# Nanobody design against an FeS cluster biogenesis domain protein

The site on this FeS cluster biogenesis domain-containing protein from Eubacteriales posed a mixed chemical problem. A binder had to cover nonpolar side chains on strands and a helix while accommodating exposed backbone groups and nearby charges of both signs. Structures and binding effects here came from a prediction model and are presumably sensible estimates, but none was measured.

Target sequence, possibly one domain of the protein: MSIELTQAAKDQLDKMLSDDRYMRIALNKTGCCNFTLDFYVDRMRSKDELIDVDGYGFLISELEKPILDSVVKIDYGRKGIFKDFRAVMR

Starting nanobody: QVQLQESGGGLVQPGGSLRLSCTASESNINLVYMGWYRQISGKERELVARITAARGKTDYSDSVKGRFTITRDNTKNTVYLQMNSLKRGDTAVYYCNALLYRSGGFPDIWGQGTQVTVSS

The two are predicted to dock like this:
Amino acid sequence: MSIELTQAAKDQLDKMLSDDRYMRIALNKTGCCNFTLDFYVDRMRSKDELIDVDGYGFLISELEKPILDSVVKIDYGRKGIFKDFRAVMR
Amino acid sequence: QVQLQESGGGLVQPGGSLRLSCTASESNINLVYMGWYRQISGKERELVARITAARGKTDYSDSVKGRFTITRDNTKNTVYLQMNSLKRGDTAVYYCNALLYRSGGFPDIWGQGTQVTVSS
């Protein structure tokens, strides 16, 4: 709703998504005491919520909702040796 | 590293009230949310209440809605849980939890817990 996509993110989503595929935002545990927010293409499942972000469908669960409250925009750009999506935090 | 300091637990009769507080130890943190989980003996840790840092959105478990209220002191990285109309089923260890963001991810921080006992 209040989250924007950069043009780089929109361009990449246009390449990746199809009618039955959406971008998933997932909170994943990394080690004992840390999480990452990961982005990947997935199919909708029964417990998913489909949200509209700047005209694109994203899949989330209840775990990601409170984190998204702090997200200003989603960008696509360099992450180490490859490109990936990332959340820009408030 | 960031530590959470809890206080306010104790023994209370059914129908009584308690107020829990939790303060993060560091002043320069990027907070996503803070909240409370509880562990009832013999059960898994469950969410009680959570409040987001950015917009103050709250989330409550169904079992506490209308009885518990979470609030945040915007200036001190402190949250409070006002617990009214306490029932014997609220007896548990209550854990403060915070999610931060930093380079490399979202650190998940837990307090050591405070016992709340509801008994006559």

Numbering runs sequentially along each chain, not by an antibody scheme. Initially, the nanobody's CDR1 and CDR2 lay against the target's helical Pro66, Ile67 and Asp69, while CDR3 ran along Cys33 to Leu37 and reached Met89. Each candidate was made from, and compared with, the best design so far, called the working design.

## R55A and F106Q

Combining R55A in CDR2 with F106Q in CDR3 was predicted to destabilize the complex severely, and no reliable pose emerged. Arg55 had formed a salt bridge with the target's Asp69. Phe106 had packed against the target's Phe35, Thr36, Leu37, Ile67 and Met89, a largely nonpolar patch ill suited to glutamine's amide. Either loss could have mattered.

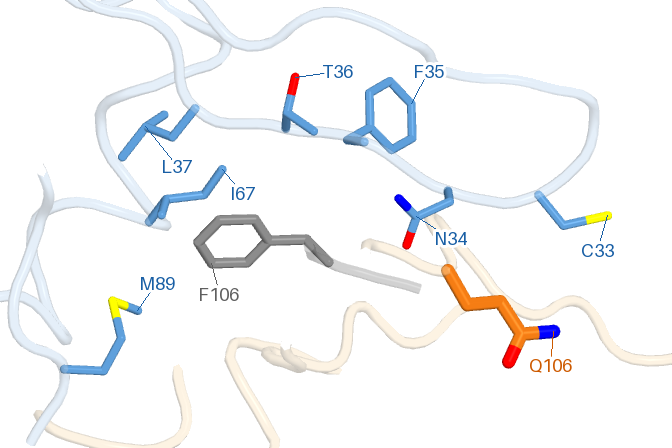
F106Q overlaid on the working design's pose near target Phe35, Leu37, Ile67 and Met89, with the old side chain gray, the new one orange and target residues blue. Throughout, dashed lines are the polar contacts of just the one model drawn; the text counts only contacts that most of the models share.

## G104A

G104A in CDR3 was expected to reduce affinity sharply, leaving the binding mode uncertain. Gly104 had hydrogen-bonded through its backbone to the target's Asn34. Alanine has the same backbone groups, so that contact did not explain the result. The loop may have needed a bend that only glycine adopts easily.

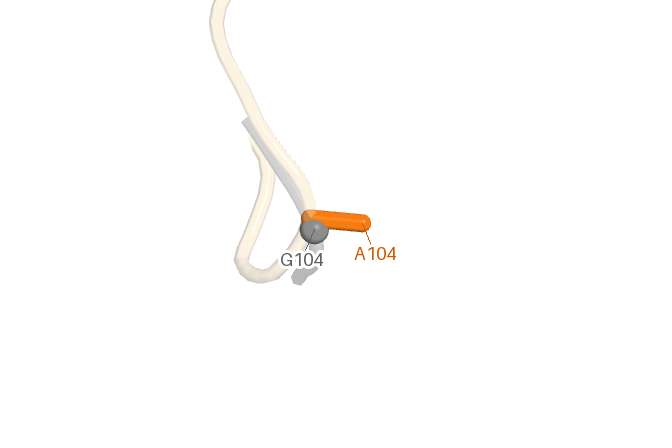
G104A overlaid on the working design's pose, with no target residue close enough to draw.

## R50S

A large predicted destabilization followed R50S in CDR2, and the nanobody could not be placed with confidence. Arg50 had rested against the target's Pro66. Arginine's long side chain can cover a proline ring, which serine was probably too short to reach.

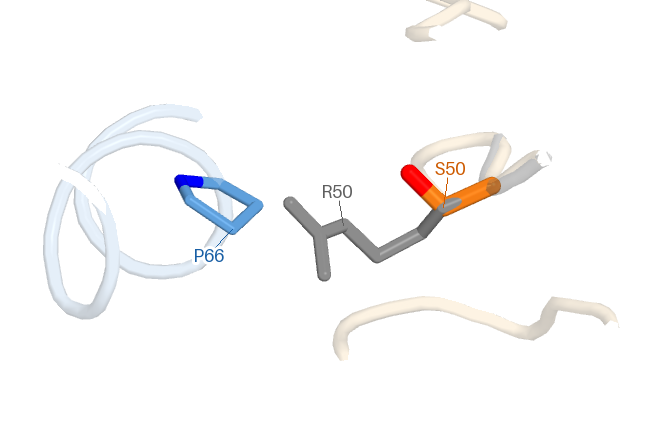
R50S overlaid on the working design's pose beside target Pro66.

## Y33F and R50Y

Y33F in CDR1, together with R50Y, was expected to reduce affinity. Both positions packed against the target's Pro66 before and after, so the contacts offered no clear cause. Aromatic rings often suit proline, but these two did not match the original pair.

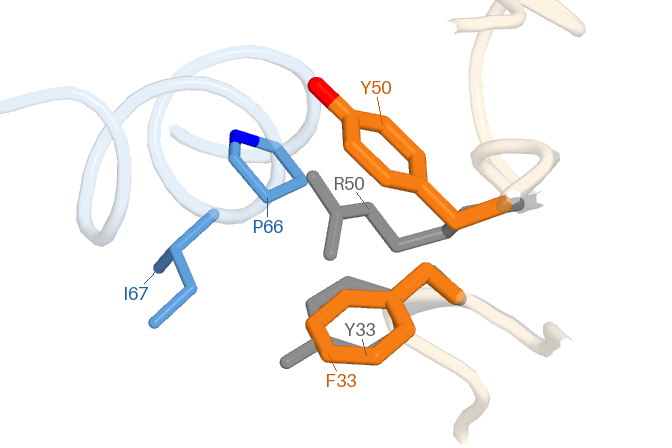
Y33F and R50Y beside target Pro66 and Ile67.

## S103G and G105R

The CDR3 pair S103G and G105R was predicted to destabilize the complex greatly, with no dependable pose. Ser103 had made no consistent target contact, and Gly105 had only grazed the target's Asn34 and Phe35. A looser loop or a bulky cation beside the strand could have been responsible.

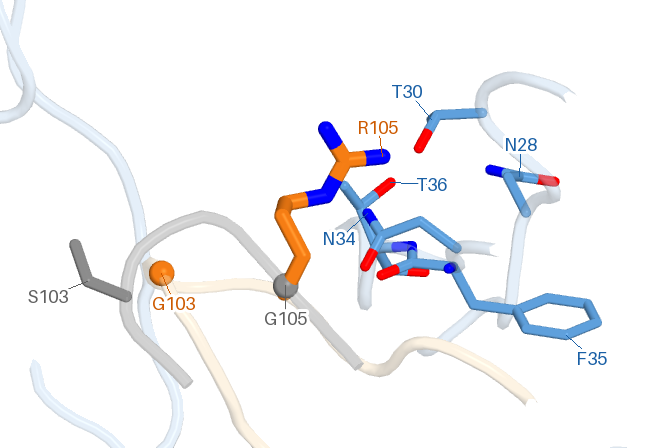
S103G and G105R overlaid on the working design's pose near target Asn34, Phe35 and Thr36.

## F106G

Expected affinity fell steeply with F106G, and the model settled on no trustworthy arrangement. The edit removed the ring that had bridged the target's Phe35 and Leu37 to Ile67 and Met89. Glycine could in principle still pair with the Phe35 backbone, which suggested that the nonpolar packing was essential.

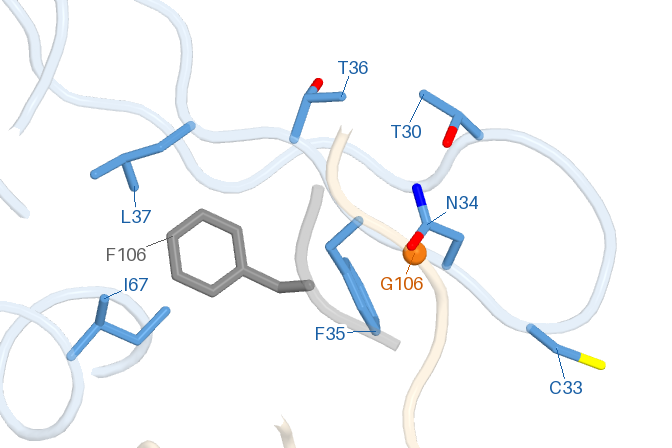
F106G overlaid on the working design's pose near target Phe35, Leu37 and Ile67.

## Y33F and R50I

Pairing Y33F with R50I was predicted to be strongly destabilizing and gave no credible pose. Both original residues had contacted the target's Pro66. This candidate differed from the Y33F and R50Y pair only at position 50, where short, branched isoleucine fared worse than tyrosine. Reach apparently mattered more there than hydrophobicity.

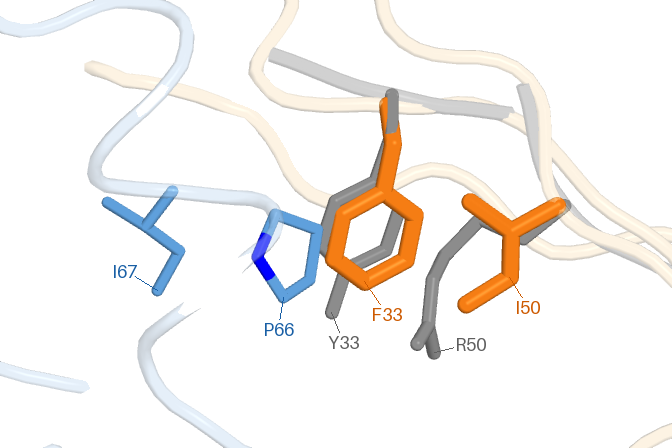
Y33F and R50I overlaid on the working design's pose beside target Pro66 and Ile67.

## G104T and F106I

G104T with F106I was expected to reduce affinity drastically, and the pose became unreliable. Threonine probably restricted the loop where Gly104 had bonded to the target's Asn34, while isoleucine lacked the broad face that Phe106 had laid on the nonpolar patch. Their contributions could not be separated.

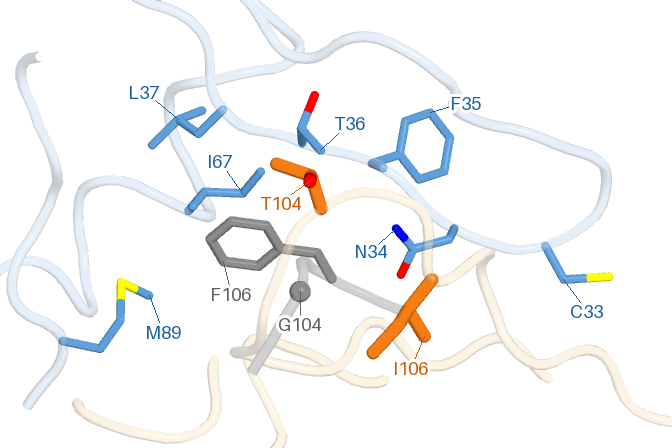
G104T and F106I overlaid on the working design's pose near target Asn34, Phe35, Leu37 and Met89.

## S103G

Alone, S103G left predicted affinity about the same and was not kept. Neither residue had a lasting target contact. Hydrogen bonds from the nanobody's Tyr101 to the target's Arg90 backbone and from Gly104 to the target's Asn34 disappeared, so both seemed dispensable. The result also pointed to G105R as the likelier problem in the earlier pair.

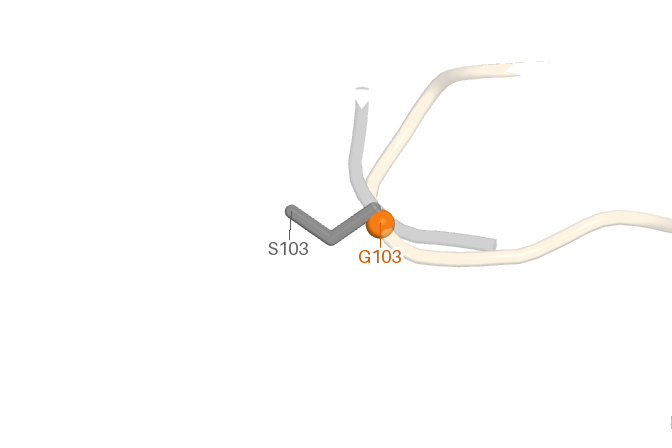
S103G, with no target residue near enough to show.

## L99M and D108A

Together, L99M and D108A in CDR3 were expected to enhance affinity, and this candidate became the working design. Met99 packed against the target's Phe35 and Ile67, as leucine had. Ala108 retained aspartate's backbone pairing with the target's Cys33 and its packing on Phe35. With contacts unchanged, the cause was unclear. Flexible methionine may have fitted better, or removing a charge beside an aromatic ring may have helped.

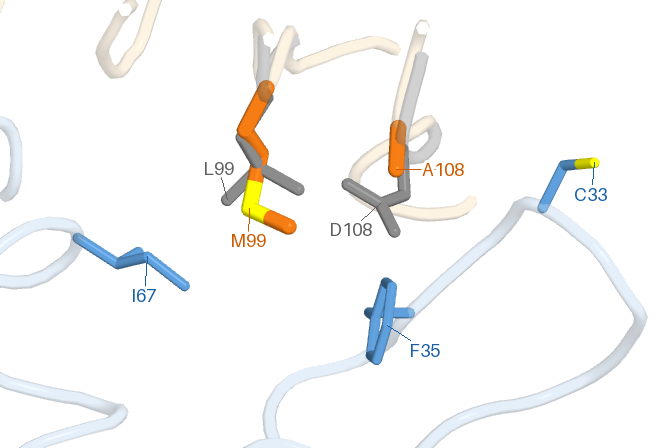
L99M and D108A with target Cys33, Phe35 and Ile67.

## R55H

R55H was predicted to stabilize the complex and was carried forward. Arg55 had made a salt bridge with the target's Asp69 and a hydrogen bond to Ser2, but also sat near the target's positive Arg90. His55 gave up both interactions and hydrogen-bonded to Asp69's side chain and backbone. Being mostly neutral, it plausibly satisfied the acid without repelling Arg90.

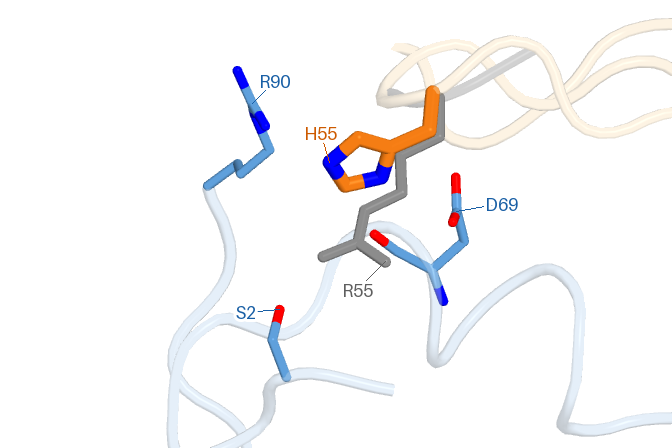
R55H with target Ser2, Asp69 and Arg90.

## F106W

A marked reduction in affinity was expected from F106W. Trp106 kept phenylalanine's backbone hydrogen bonds to the target's Asn34 and Phe35 and packed on the same residues, so the contacts did not account for the drop. The larger indole may have fitted poorly between strand and helix.

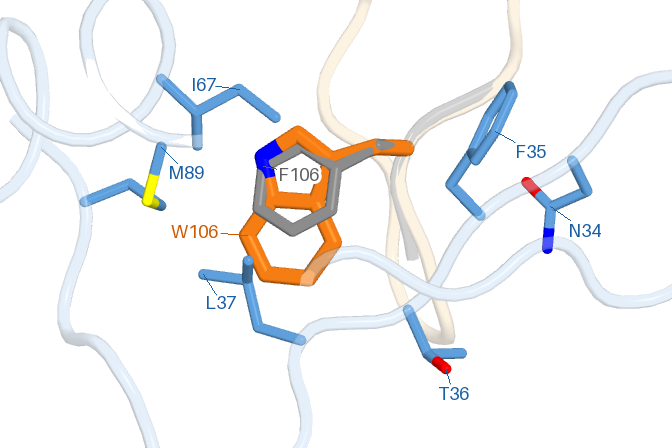
F106W among target Phe35, Thr36, Leu37, Ile67 and Met89.

## A108I

A108I made little difference to predicted stability, so alanine stayed. Ile108 preserved the backbone bond to the target's Cys33 and the packing on Phe35, and the nanobody's Gly104 regained its bond to the target's Asn34. Extra nonpolar bulk apparently added little at this position.

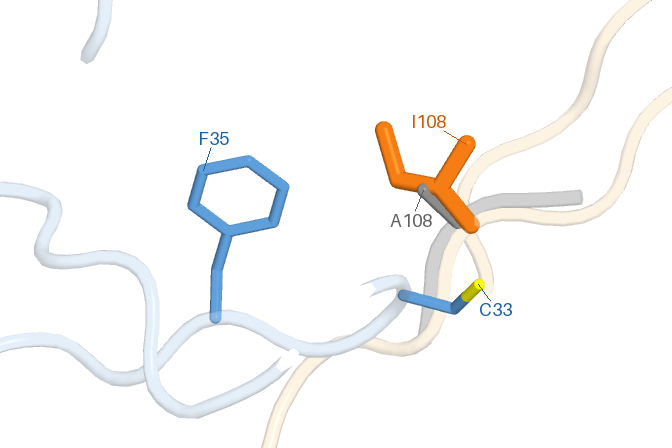
A108I beside target Cys33 and Phe35.

## H55D

H55D was predicted to destabilize the complex substantially. Where histidine had hydrogen-bonded to the target's Asp69, aspartate hardly made contact. The nanobody's Thr52 also lost its hold on the target's Pro66 and Asp69, although Gly104 bonded to Asn34 again. Repulsion between the two carboxylates probably pushed CDR2 away.

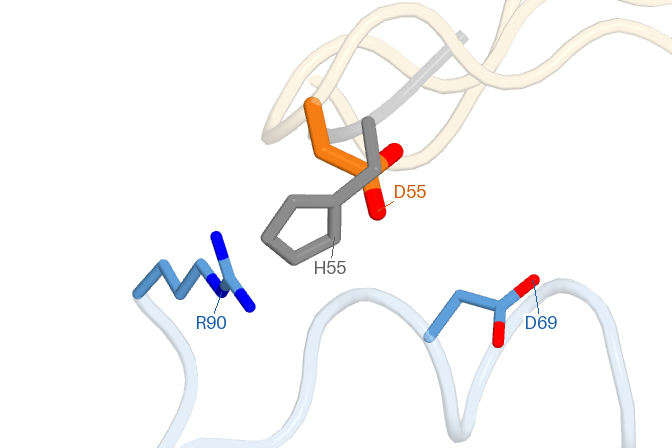
H55D near target Asp69 and Arg90.

## Y33F

On its own, Y33F was expected to leave affinity essentially unchanged and was not adopted. Phe33 packed on the target's Pro66 as tyrosine had, so the hydroxyl seemed unnecessary. Although the background had changed, this suggested that position 50 drove the losses in both earlier pairs containing Y33F.

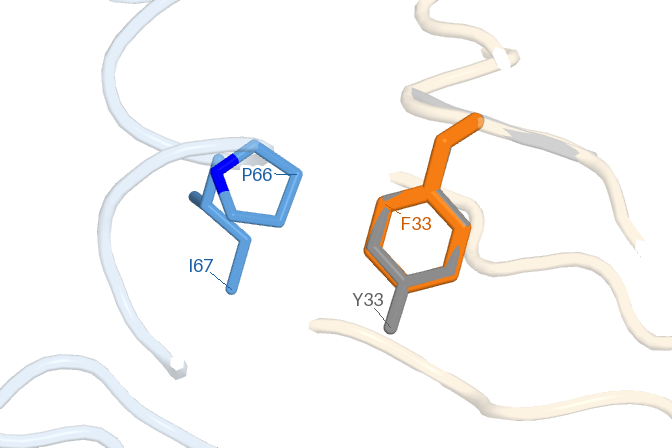
Y33F next to target Pro66 and Ile67.

## T52R

With T52R in CDR2, the complex was predicted to be destabilized. Arg52 kept threonine's packing on the target's Pro66 and Asp69 and replaced its hydrogen bond to Asp69 with a salt bridge. The Gly104 bond to the target's Asn34 returned, but the nanobody's His55 lost its hydrogen bonds to Asp69. The long arginine seemingly disrupted a network worth more than the new ion pair.

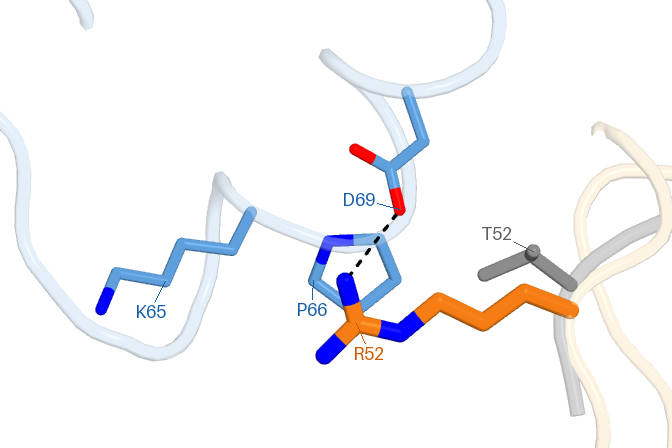
T52R with target Lys65, Pro66 and Asp69.

## G105Q

G105Q in CDR3 was expected to enhance affinity and entered the working design. Glycine had only brushed the target's Asn34 and Phe35, whereas Gln105 packed against Asn34 and hydrogen-bonded to it. The nanobody's Phe106 lost its own backbone bond to Asn34. A neutral amide can both donate and accept hydrogen bonds, which probably suited this asparagine better than the arginine tried earlier.

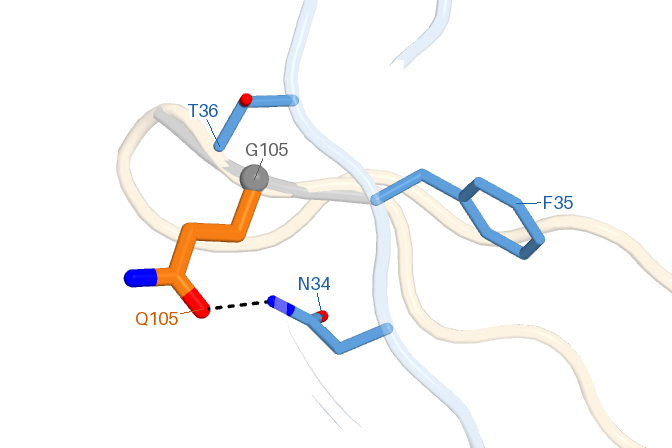
G105Q beside target Asn34, Phe35 and Thr36.

## Y101F and P107Q

The CDR3 edits Y101F and P107Q had no appreciable effect on predicted stability and were not retained. Phe101 packed on the target's Met89 like tyrosine, and Gln107, like proline, only skimmed the target's Cys33 and Asn34. Nearby, the nanobody's Gln105 shifted its packing from the target's Asn34 to Thr36, while Ala54 and Ala108 lost their packing on the target's Ser70 and Phe35, respectively.

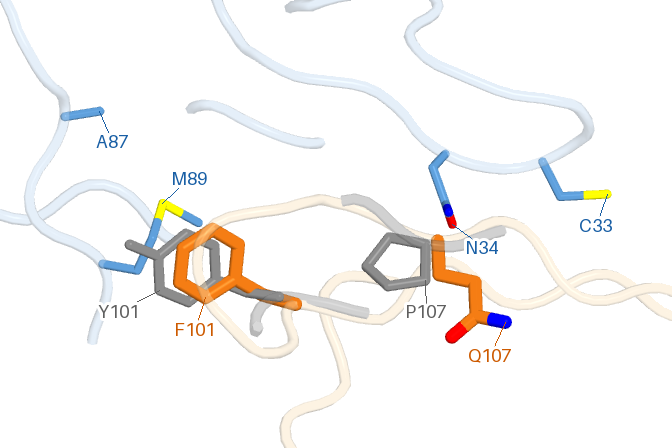
Y101F and P107Q with target Cys33, Asn34, Ala87 and Met89.

## The resulting design

The best design carried R55H, L99M, G105Q and D108A. It had a confidently modelled interface and was expected to enhance affinity greatly over the starting nanobody. In this model, His55 also hydrogen-bonded to the target's Arg90.

Final sequence: QVQLQESGGGLVQPGGSLRLSCTASESNINLVYMGWYRQISGKERELVARITAAHGKTDYSDSVKGRFTITRDNTKNTVYLQMNSLKRGDTAVYYCNAMLYRSGQFPAIWGQGTQVTVSS

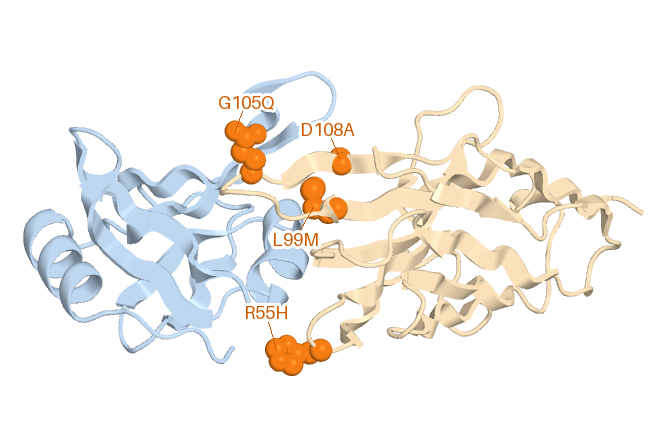
The whole final complex, with the target pale blue, the nanobody pale orange and side chains that differ from the start as orange spheres.

## What this target wants from a binder

The predictions favored phenylalanine at nanobody position 106, covering the target's Phe35, Leu37, Ile67 and Met89, with CDR3 backbone pairing to Phe35 and Cys33. Around it they favored glycine at 104, glutamine at 105 facing the target's Asn34, and methionine at 99 combined with alanine or isoleucine at 108.

On the helix, the target's Pro66 was best served by the nanobody's Arg50 and an aromatic ring at 33. The target's Asp69 was best met by compact hydrogen-bonding residues, Thr52 and His55, alongside a salt bridge from Lys57, which was never varied.

The predictions argued against shrinking or enlarging Phe106, adding a side chain at 104, shortening Arg50 and placing an acid at 55. Arginine was disfavored at 52 and probably at 105, and was second to histidine at 55, where it lay near the target's Arg90.